Q: The target is cytokinin riboside 5'-monophosphate phosphoribohydrolase from Prevotella sp. CAG:755, possibly just one domain of it: MTNIGVYLSSKTDVAPEIKDATEAFGQWLGQTHKTLVYGGSRCGMMEVLARAVKKNGGRVFGVVPQSIVERNLVSETIDVEFRCTDLNDRKAIMLRESEAFVALPGGIGTLDEIFTTAASYVFGMHTKPLILFNVNGFWKPLIDMINNLKSQGVITEKTHEAIHVADSITELTALLDA

The starting design is a 63-residue minibinder: MLEFENVREASKWIIDELLGDPRVRRLIITHGREVGLPIFRKLFYESPESEIVIVRLLNPDEN

Predicted structure:
Amino acid sequence: MTNIGVYLSSKTDVAPEIKDATEAFGQWLGQTHKTLVYGGSRCGMMEVLARAVKKNGGRVFGVVPQSIVERNLVSETIDVEFRCTDLNDRKAIMLRESEAFVALPGGIGTLDEIFTTAASYVFGMHTKPLILFNVNGFWKPLIDMINNLKSQGVITEKTHEAIHVADSITELTALLDA
Amino acid sequence: MLEFENVREASKWIIDELLGDPRVRRLIITHGREVGLPIFRKLFYESPESEIVIVRLLNPDEN
């Protein structure tokens, strides 16, 4: 079974297309018997994703900071709970336990995870693919920023090798199955 | 005492072996201080008769 790390929003009040994409991806992960590796919180899109995976026959690994455990916010969908001490520990465990990564629409925590994963790749710490799921163009500002940094000579082609983009669920799943 | 080359191999073995038990609903994996060590020499196992199994990954110099 393939372990897919997923970075995404903890928010509930997202655009409908973000929720639909989150559910569709969770359904695909479950139907193909993948293992979800994610932040483990019973919040917003994180719970939407985990429920979709579990409902459809997949396995759920949550990487949960102690503070979330103490607040009783751990998702009940989780089959394997990796307890971690802080956000840096969480990212390290996600990098270790995942074989590929997907960033769904999200905020600052998702960006932190995207950049940590991409930087680790660029510095030779892993060879695992990272795919931005560009739901309705959500990630275009980030993609434009990365292109601009390359045009200014402060990053190399290795960063573009680290980060793939899928504009549809079909492109996303094709990249994960490649 | 089980020894593994790295944390990932340890977690994979633990998941494959312990999550297969029909009595186990959830596996909780915790660890002591991790200082870039590629090898775990000790495995601590608690609560074998519950739906939730807690496993503590130990560094080679922990009890």
């Amino acid at each position: 079974m393939t372990n897919i790390g997923v970075y995404l929003s903890s928010k509930t009040d997202v655009a409908p297309e973000i929720k639909d994409a989150t559910e569709a991806f969770g359904q695909w992960l479950g139907q193909t018997h993948k293992t979800l590796v994610y932040g483990g919180s019973r919040c917003g899109m994180m719970e939407v994703l985990a429920r979709a995976v579990k409902k459809n026959g997949g396995r759920v690994f949550g990487v949960v900071p102690q503070s979330i455990v103490e607040r009783n916010l751990v998702s009940e969908t989780i089959d394997v709970e990796f307890r971690c001490t802080d956000l840096n520990d969480r990212k390290a465990i996600m990098l270790r336990e995942s074989e590929a990564f997907v960033a769904l629409p999200g905020g600052i925590g998702t960006l932190d995870e995207i950049f940590t994963t991409a930087a680790s790749y660029v510095f030779g710490m892993h060879t695992k693919p990272l795919i931005l799921f560009n739901v309705n163009g959500f990630w275009k500002p980030l993609i434009d920023m990365i292109n601009n940094l390359k045009s200014q000579g402060v990053i190399t082609e290795k960063t573009h090798e680290a980060i793939h983009v899928a504009d549809s669920i079909t492109e996303l799943t094709a990249l994960l199955d490649a | 005492m089980l020894e593994f080359e790295n944390v990932r191999e340890a977690s994979k073995w633990i998941i494959d072996e312990l999550l297969g038990d029909p009595r186990v609903r959830r596996l909780i994996i915790t660890h002591g201080r991790e200082v870039g060590l590629p090898i775990f020499r000790k495995l601590f196992y608690e609560s074998p008769e519950s739906e939730i199994v807690i496993v503590r990954l130990l560094n080679p110099d922990e009890n």

How does it sit on the target?

A: Every structure and outcome here is a model's prediction, not a laboratory measurement. The binder's first strand pairs with a target strand through backbone hydrogen bonds, Leu27 to target Asp79 and Glu81, and Ile29 to target Glu81 and Arg83. Binder Arg26 forms a salt bridge with target Glu81. Along the binder's first helix, Val7 and Arg8 rest against target Arg96, Ser11 against target Phe82, and Ile15 against target Phe61 and Val80.

Q: If Val7→Leu + Arg26→Glu were made in the binder, would binding suffer?

A: Yes, predicted binding would suffer badly. The variant has no reliable placement on the target. Glu26 would replace the salt bridge to target Glu81 with a clash of like charges, a plausible cause, though the bulkier Leu7 beside target Arg96 may contribute.

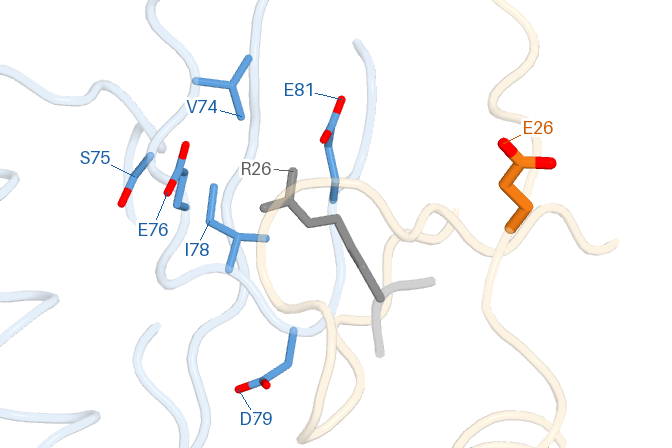
Arg26→Glu on the earlier design's pose near target Ile78 and Glu81, with the old side chain gray, the new one orange and target residues blue. Dashes in these pictures mark polar contacts in a single prediction; some don't hold up in repeat predictions, and the text doesn't count them.

Q: Does Ser11→Val + Lys42→Ile + Ile54→Val represent an improvement?

A: Yes, a predicted improvement, and it becomes the running best. Val11 gives up serine's hydrogen bond to target Glu97 but stays against target Phe82, whose ring may suit a nonpolar neighbor. Binder Arg8 also loses its salt bridge to target Glu97. Positions 42 and 54, on other strands, make no lasting target contact, and the credit cannot be divided among the substitutions.

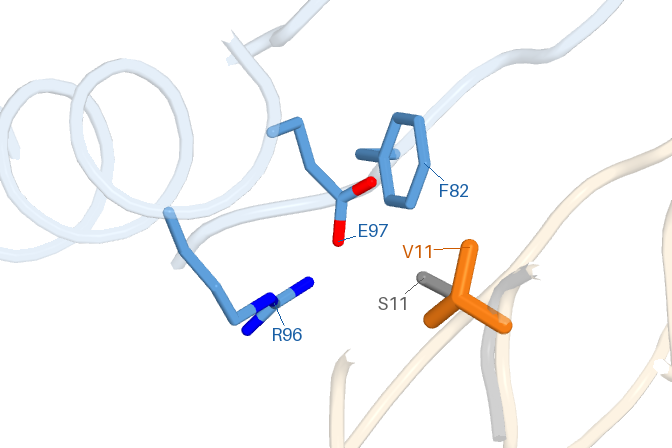
Ser11→Val with target Phe82, Arg96 and Glu97.

Q: Does Arg26→Pro weaken binding?

A: Yes, it is predicted to, and the pose becomes uncertain. Arg26 hydrogen-bonds to the backbone of the target loop at Ser75, Glu76 and Ile78, besides pairing with target Glu81. Proline can do none of this and may also distort the strand.

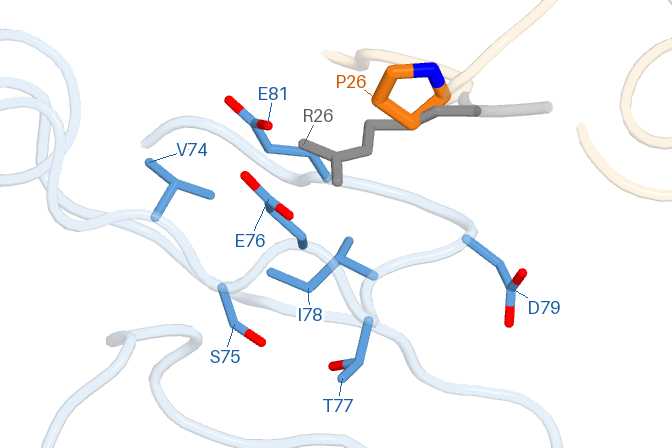
Arg26→Pro with target Ser75, Glu76, Ile78 and Glu81.

Q: True or false: Arg26→Ser + Ile29→Glu + His31→Tyr would boost affinity.

A: False; predicted affinity falls steeply, and no dependable pose emerges. Serine lacks arginine's reach and charge, while Glu29 would put a charge against nonpolar target Val80 and Phe82. Either could be responsible. His31 only grazes the target, and tyrosine's effect there is unknown.

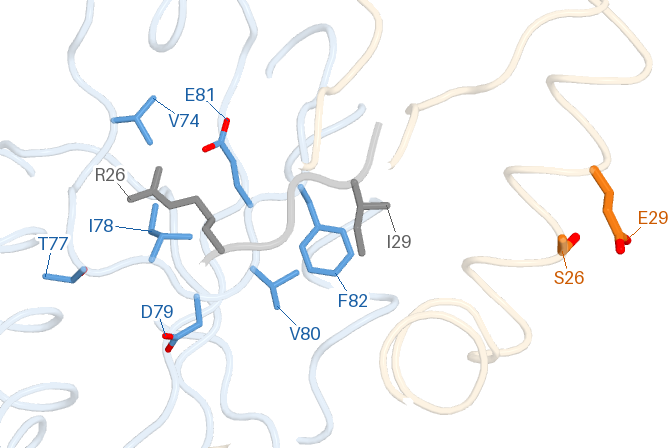
Ile29→Glu and Arg26→Ser on the earlier design's pose, with target Ile78, Val80, Glu81 and Phe82.

Q: Where does Ile29→Arg stand relative to the running best?

A: Far behind it in predicted binding. The model cannot settle on a placement. Ile29 covers target Val80 and Phe82 right where the strands pair, so a long, charged side chain probably fits poorly there.

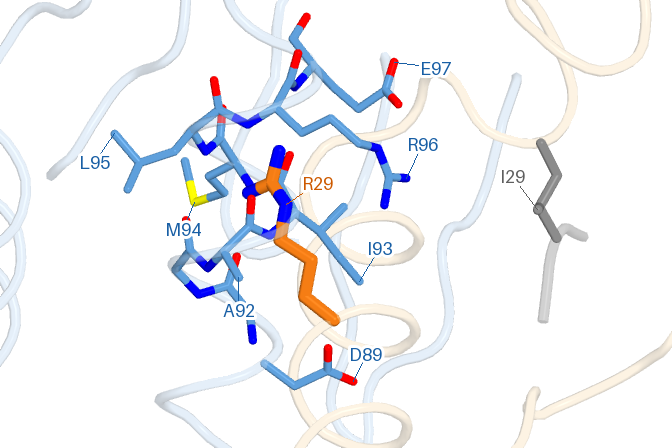
Ile29→Arg on the earlier design's pose, with target Ile93, Arg96 and Glu97.

Q: Does Leu27→His weaken or strengthen the binder's grip?

A: It greatly weakens the predicted grip, leaving no trustworthy pose. Leu27 lies against target Val80 while its backbone pairs with the target strand. A rigid, polar ring may be a poor substitute for that aliphatic side chain.

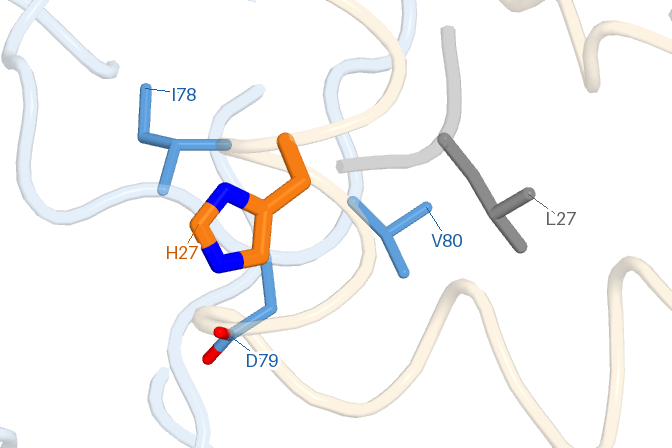
Leu27→His on the earlier design's pose, with target Ile78, Asp79 and Val80.

Q: Would His31→Arg make binding suffer?

A: No, predicted binding would actually improve, and this becomes the running best. His31, on the first strand, only brushes target Arg83, Asp89 and Ile93. The longer, positively charged arginine forms a salt bridge with target Asp89, which likely explains the gain.

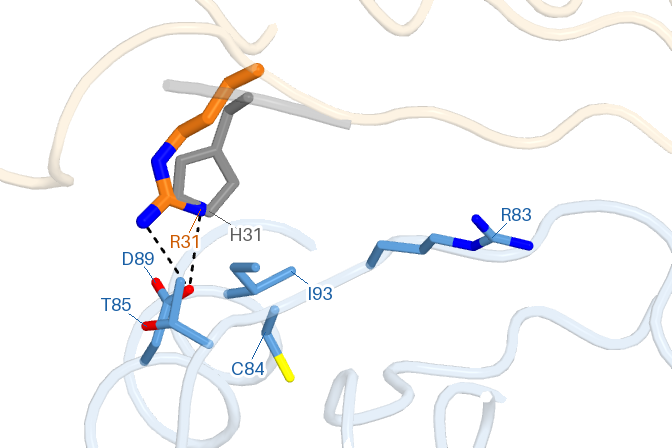
His31→Arg with target Arg83, Asp89 and Ile93.

Q: Is the Arg8→Ala variant an improvement?

A: No; predicted binding is neither better nor worse, so Arg8 stays. Alanine gives up a hydrogen bond to the backbone of target Arg96 and a salt bridge with target Glu99, keeping only a faint touch on that arginine. These polar contacts apparently add little.

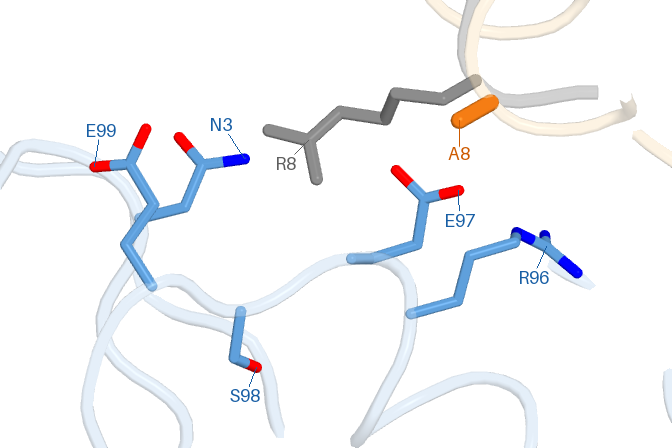
Arg8→Ala with target Arg96, Glu97 and Glu99.

Q: Does Pro38→Val weaken binding?

A: No, it is predicted to strengthen it greatly, giving a new running best. Neither residue at this position in the second strand has a steady target contact. Elsewhere, binder Leu19 now meets target Arg59 and Val80, and binder Asn63 meets target Arg96. Valine suits a strand better than proline does, so it may help indirectly through the binder's fold.

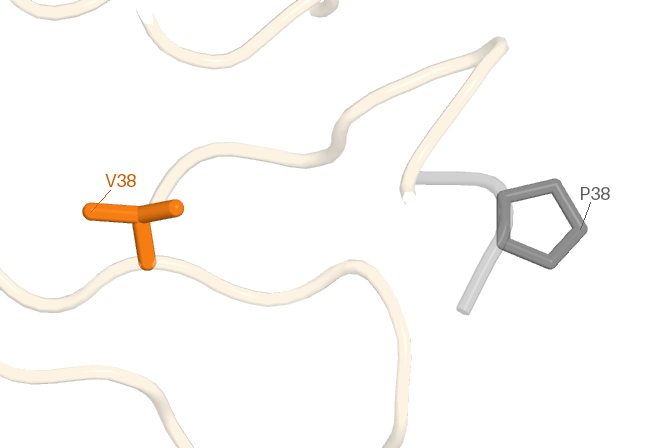
Pro38→Val, with the old binder laid onto the new pose and no target residue near enough to draw.

Q: True or false: Ile14→Gly + Gly32→Asp would boost affinity.

A: True, computed affinity goes up, and both substitutions are carried forward. Neither position, in the first helix and first strand respectively, steadily touches the target, but nearby contacts shift. Binder Arg33 gains a salt bridge with target Asp89, while binder Arg31 sits near the like-charged target Arg96. Binder Leu19 trades target Arg59 for Asp79, and binder Ile15 and Leu27 leave target Val80. This mixture does not clearly explain the gain.

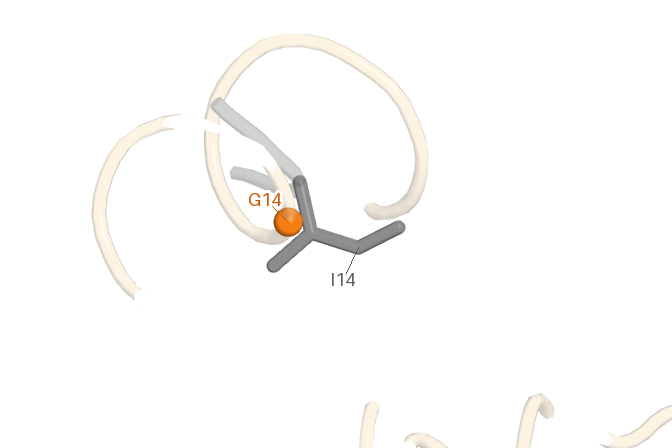
Ile14→Gly, with no target residue near enough to draw.

Q: How does Leu27→Lys compare with the running best?

A: It falls behind in predicted binding. The backbone bonds to target Asp79 and Glu81 survive, but binder Leu19 loses its contact with target Asp79, while binder Arg26 settles against target Glu81. A charge may be unwelcome near target Val80, even though Leu27 no longer rests on it.

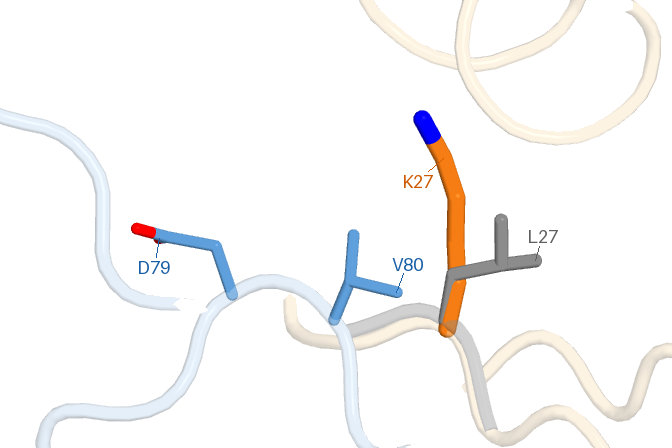
Leu27→Lys with target Asp79 and Val80.

Q: Does Val11→Thr weaken or strengthen the grip?

A: Neither, the modelled grip is essentially unchanged, and Val11 stays. Threonine has nearly valine's shape and also lies against target Phe82, so a hydroxyl seems tolerable on a small, branched side chain here.

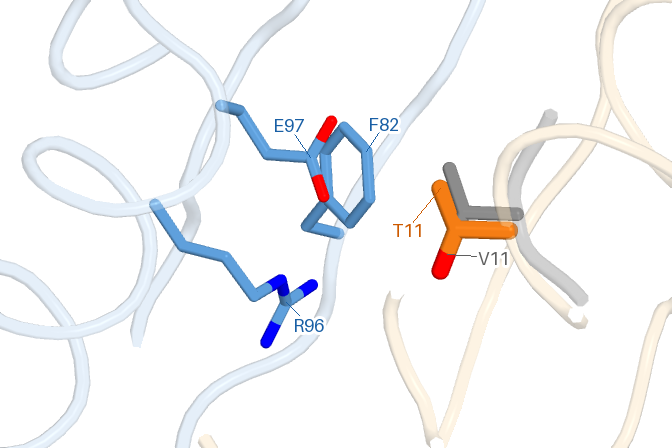
Val11→Thr with target Phe82, Arg96 and Glu97.

Q: With Ile15→Val + Leu27→Gln + Ile28→Ser, would binding suffer?

A: Yes, predicted binding would suffer severely. Val15 still meets target Phe61, and Gln27 keeps the strand pairing and touches target Val80. Ser28, however, retains target Glu81 but loses isoleucine's contact with target Arg83, and binder Arg26 lets go of the backbone at target Glu76 and Ile78. A smaller, more polar strand surface may be the cause, but no single substitution can be blamed.

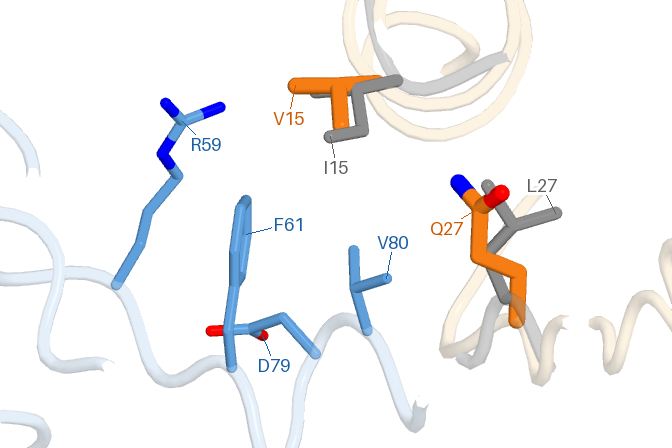
Leu27→Gln and Ile15→Val with target Arg59, Phe61, Asp79 and Val80.

Q: Does Leu19→Thr + Ile29→Thr improve binding?

A: No; it is predicted to be about the same, and the running best stands. Thr19 leaves target Asp79 and just skims target Arg59 and Val80. Thr29 keeps the backbone pairing and target Phe82 but loses target Val80. Binder Ile15 and Leu27 regain that valine, perhaps compensating.

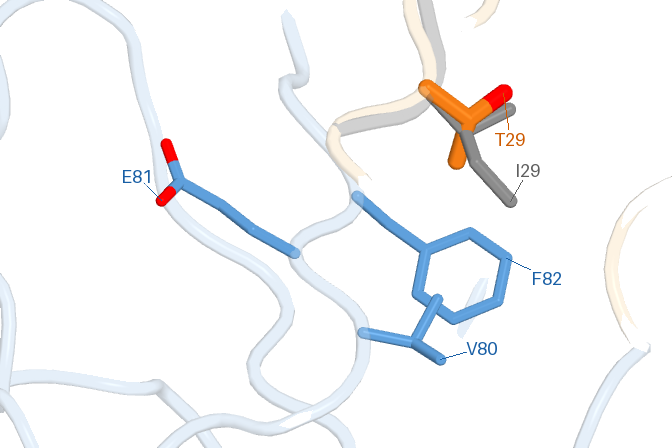
Ile29→Thr with target Val80, Glu81 and Phe82.

Q: Does Leu27→Met + Ile29→Tyr + Asn63→Gln weaken binding?

A: No, predicted binding looks unaffected, and none is carried forward. Both strand positions keep their backbone bonds. Tyr29 holds target Phe82 but loses target Val80, which nonpolar Met27 picks up. Binder Thr30 gains target Arg83, and the terminal Gln63, like asparagine, hardly reaches target Arg96. Position 29 evidently has room for a large, uncharged ring, at least in this combination.

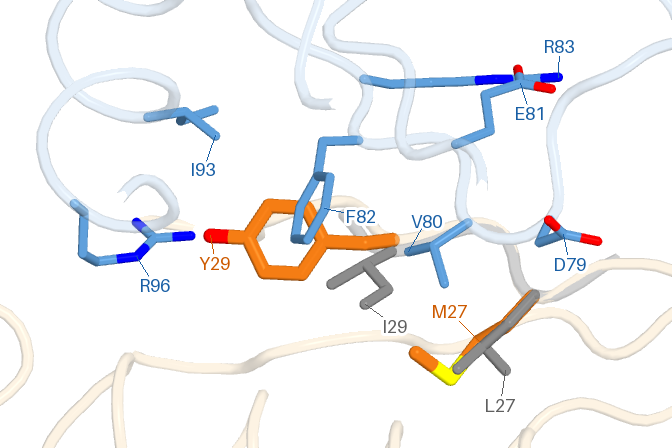
Ile29→Tyr and Leu27→Met with target Val80, Phe82 and Arg83.

Q: True or false: Val35→Arg would boost affinity.

A: False; predicted affinity stays level, so Val35 remains. Neither side chain in this loop makes a lasting target contact, so the added charge probably has nothing to act on.

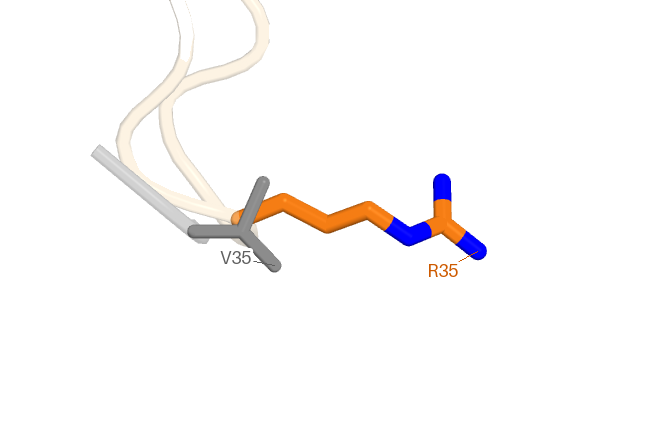
Val35→Arg, with no target residue near enough to draw.

Q: Which design is best overall?

A: The one carrying Ser11→Val + Ile14→Gly + His31→Arg + Gly32→Asp + Pro38→Val + Lys42→Ile + Ile54→Val. It is predicted to bind far better than the start, with a confidently modelled interface.

Its sequence is: MLEFENVREAVKWGIDELLGDPRVRRLIITRDREVGLVIFRILFYESPESEIVVVRLLNPDEN

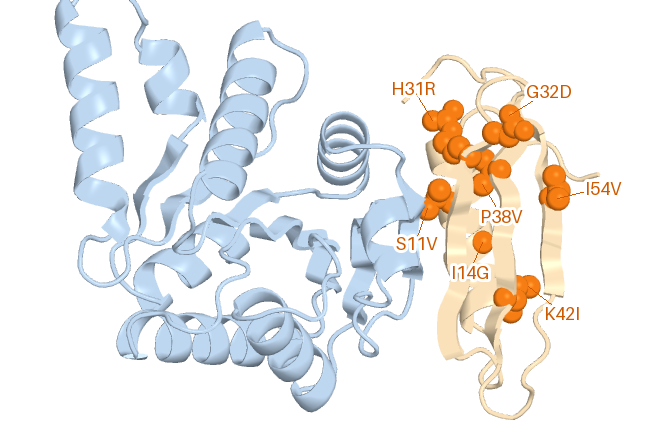
The final complex, with the target pale blue, the binder pale orange and side chains that differ from the start as orange spheres.

Q: What does this target want from a binder?

A: The predictions favor a strand paired with target Asp79 to Arg83. On the binder, they favor arginine at 26, reaching target Glu81 and the loop before it; leucine or perhaps methionine at 27; and an uncharged residue at 29, against target Phe82. Ile28, lying over target Glu81 and Arg83, seems worth keeping, though it is never changed alone.

From the helix, a small, branched side chain at 11 suits target Phe82, and Ile15 covers target Phe61, while Arg8 appears dispensable. An arginine within reach of target Asp89 is favored, first at 31 and finally at 33. Away from the interface, valine at 38 is strongly preferred to proline.

The predictions argue against replacing Arg26, putting histidine or lysine at 27, or placing a charge at 29.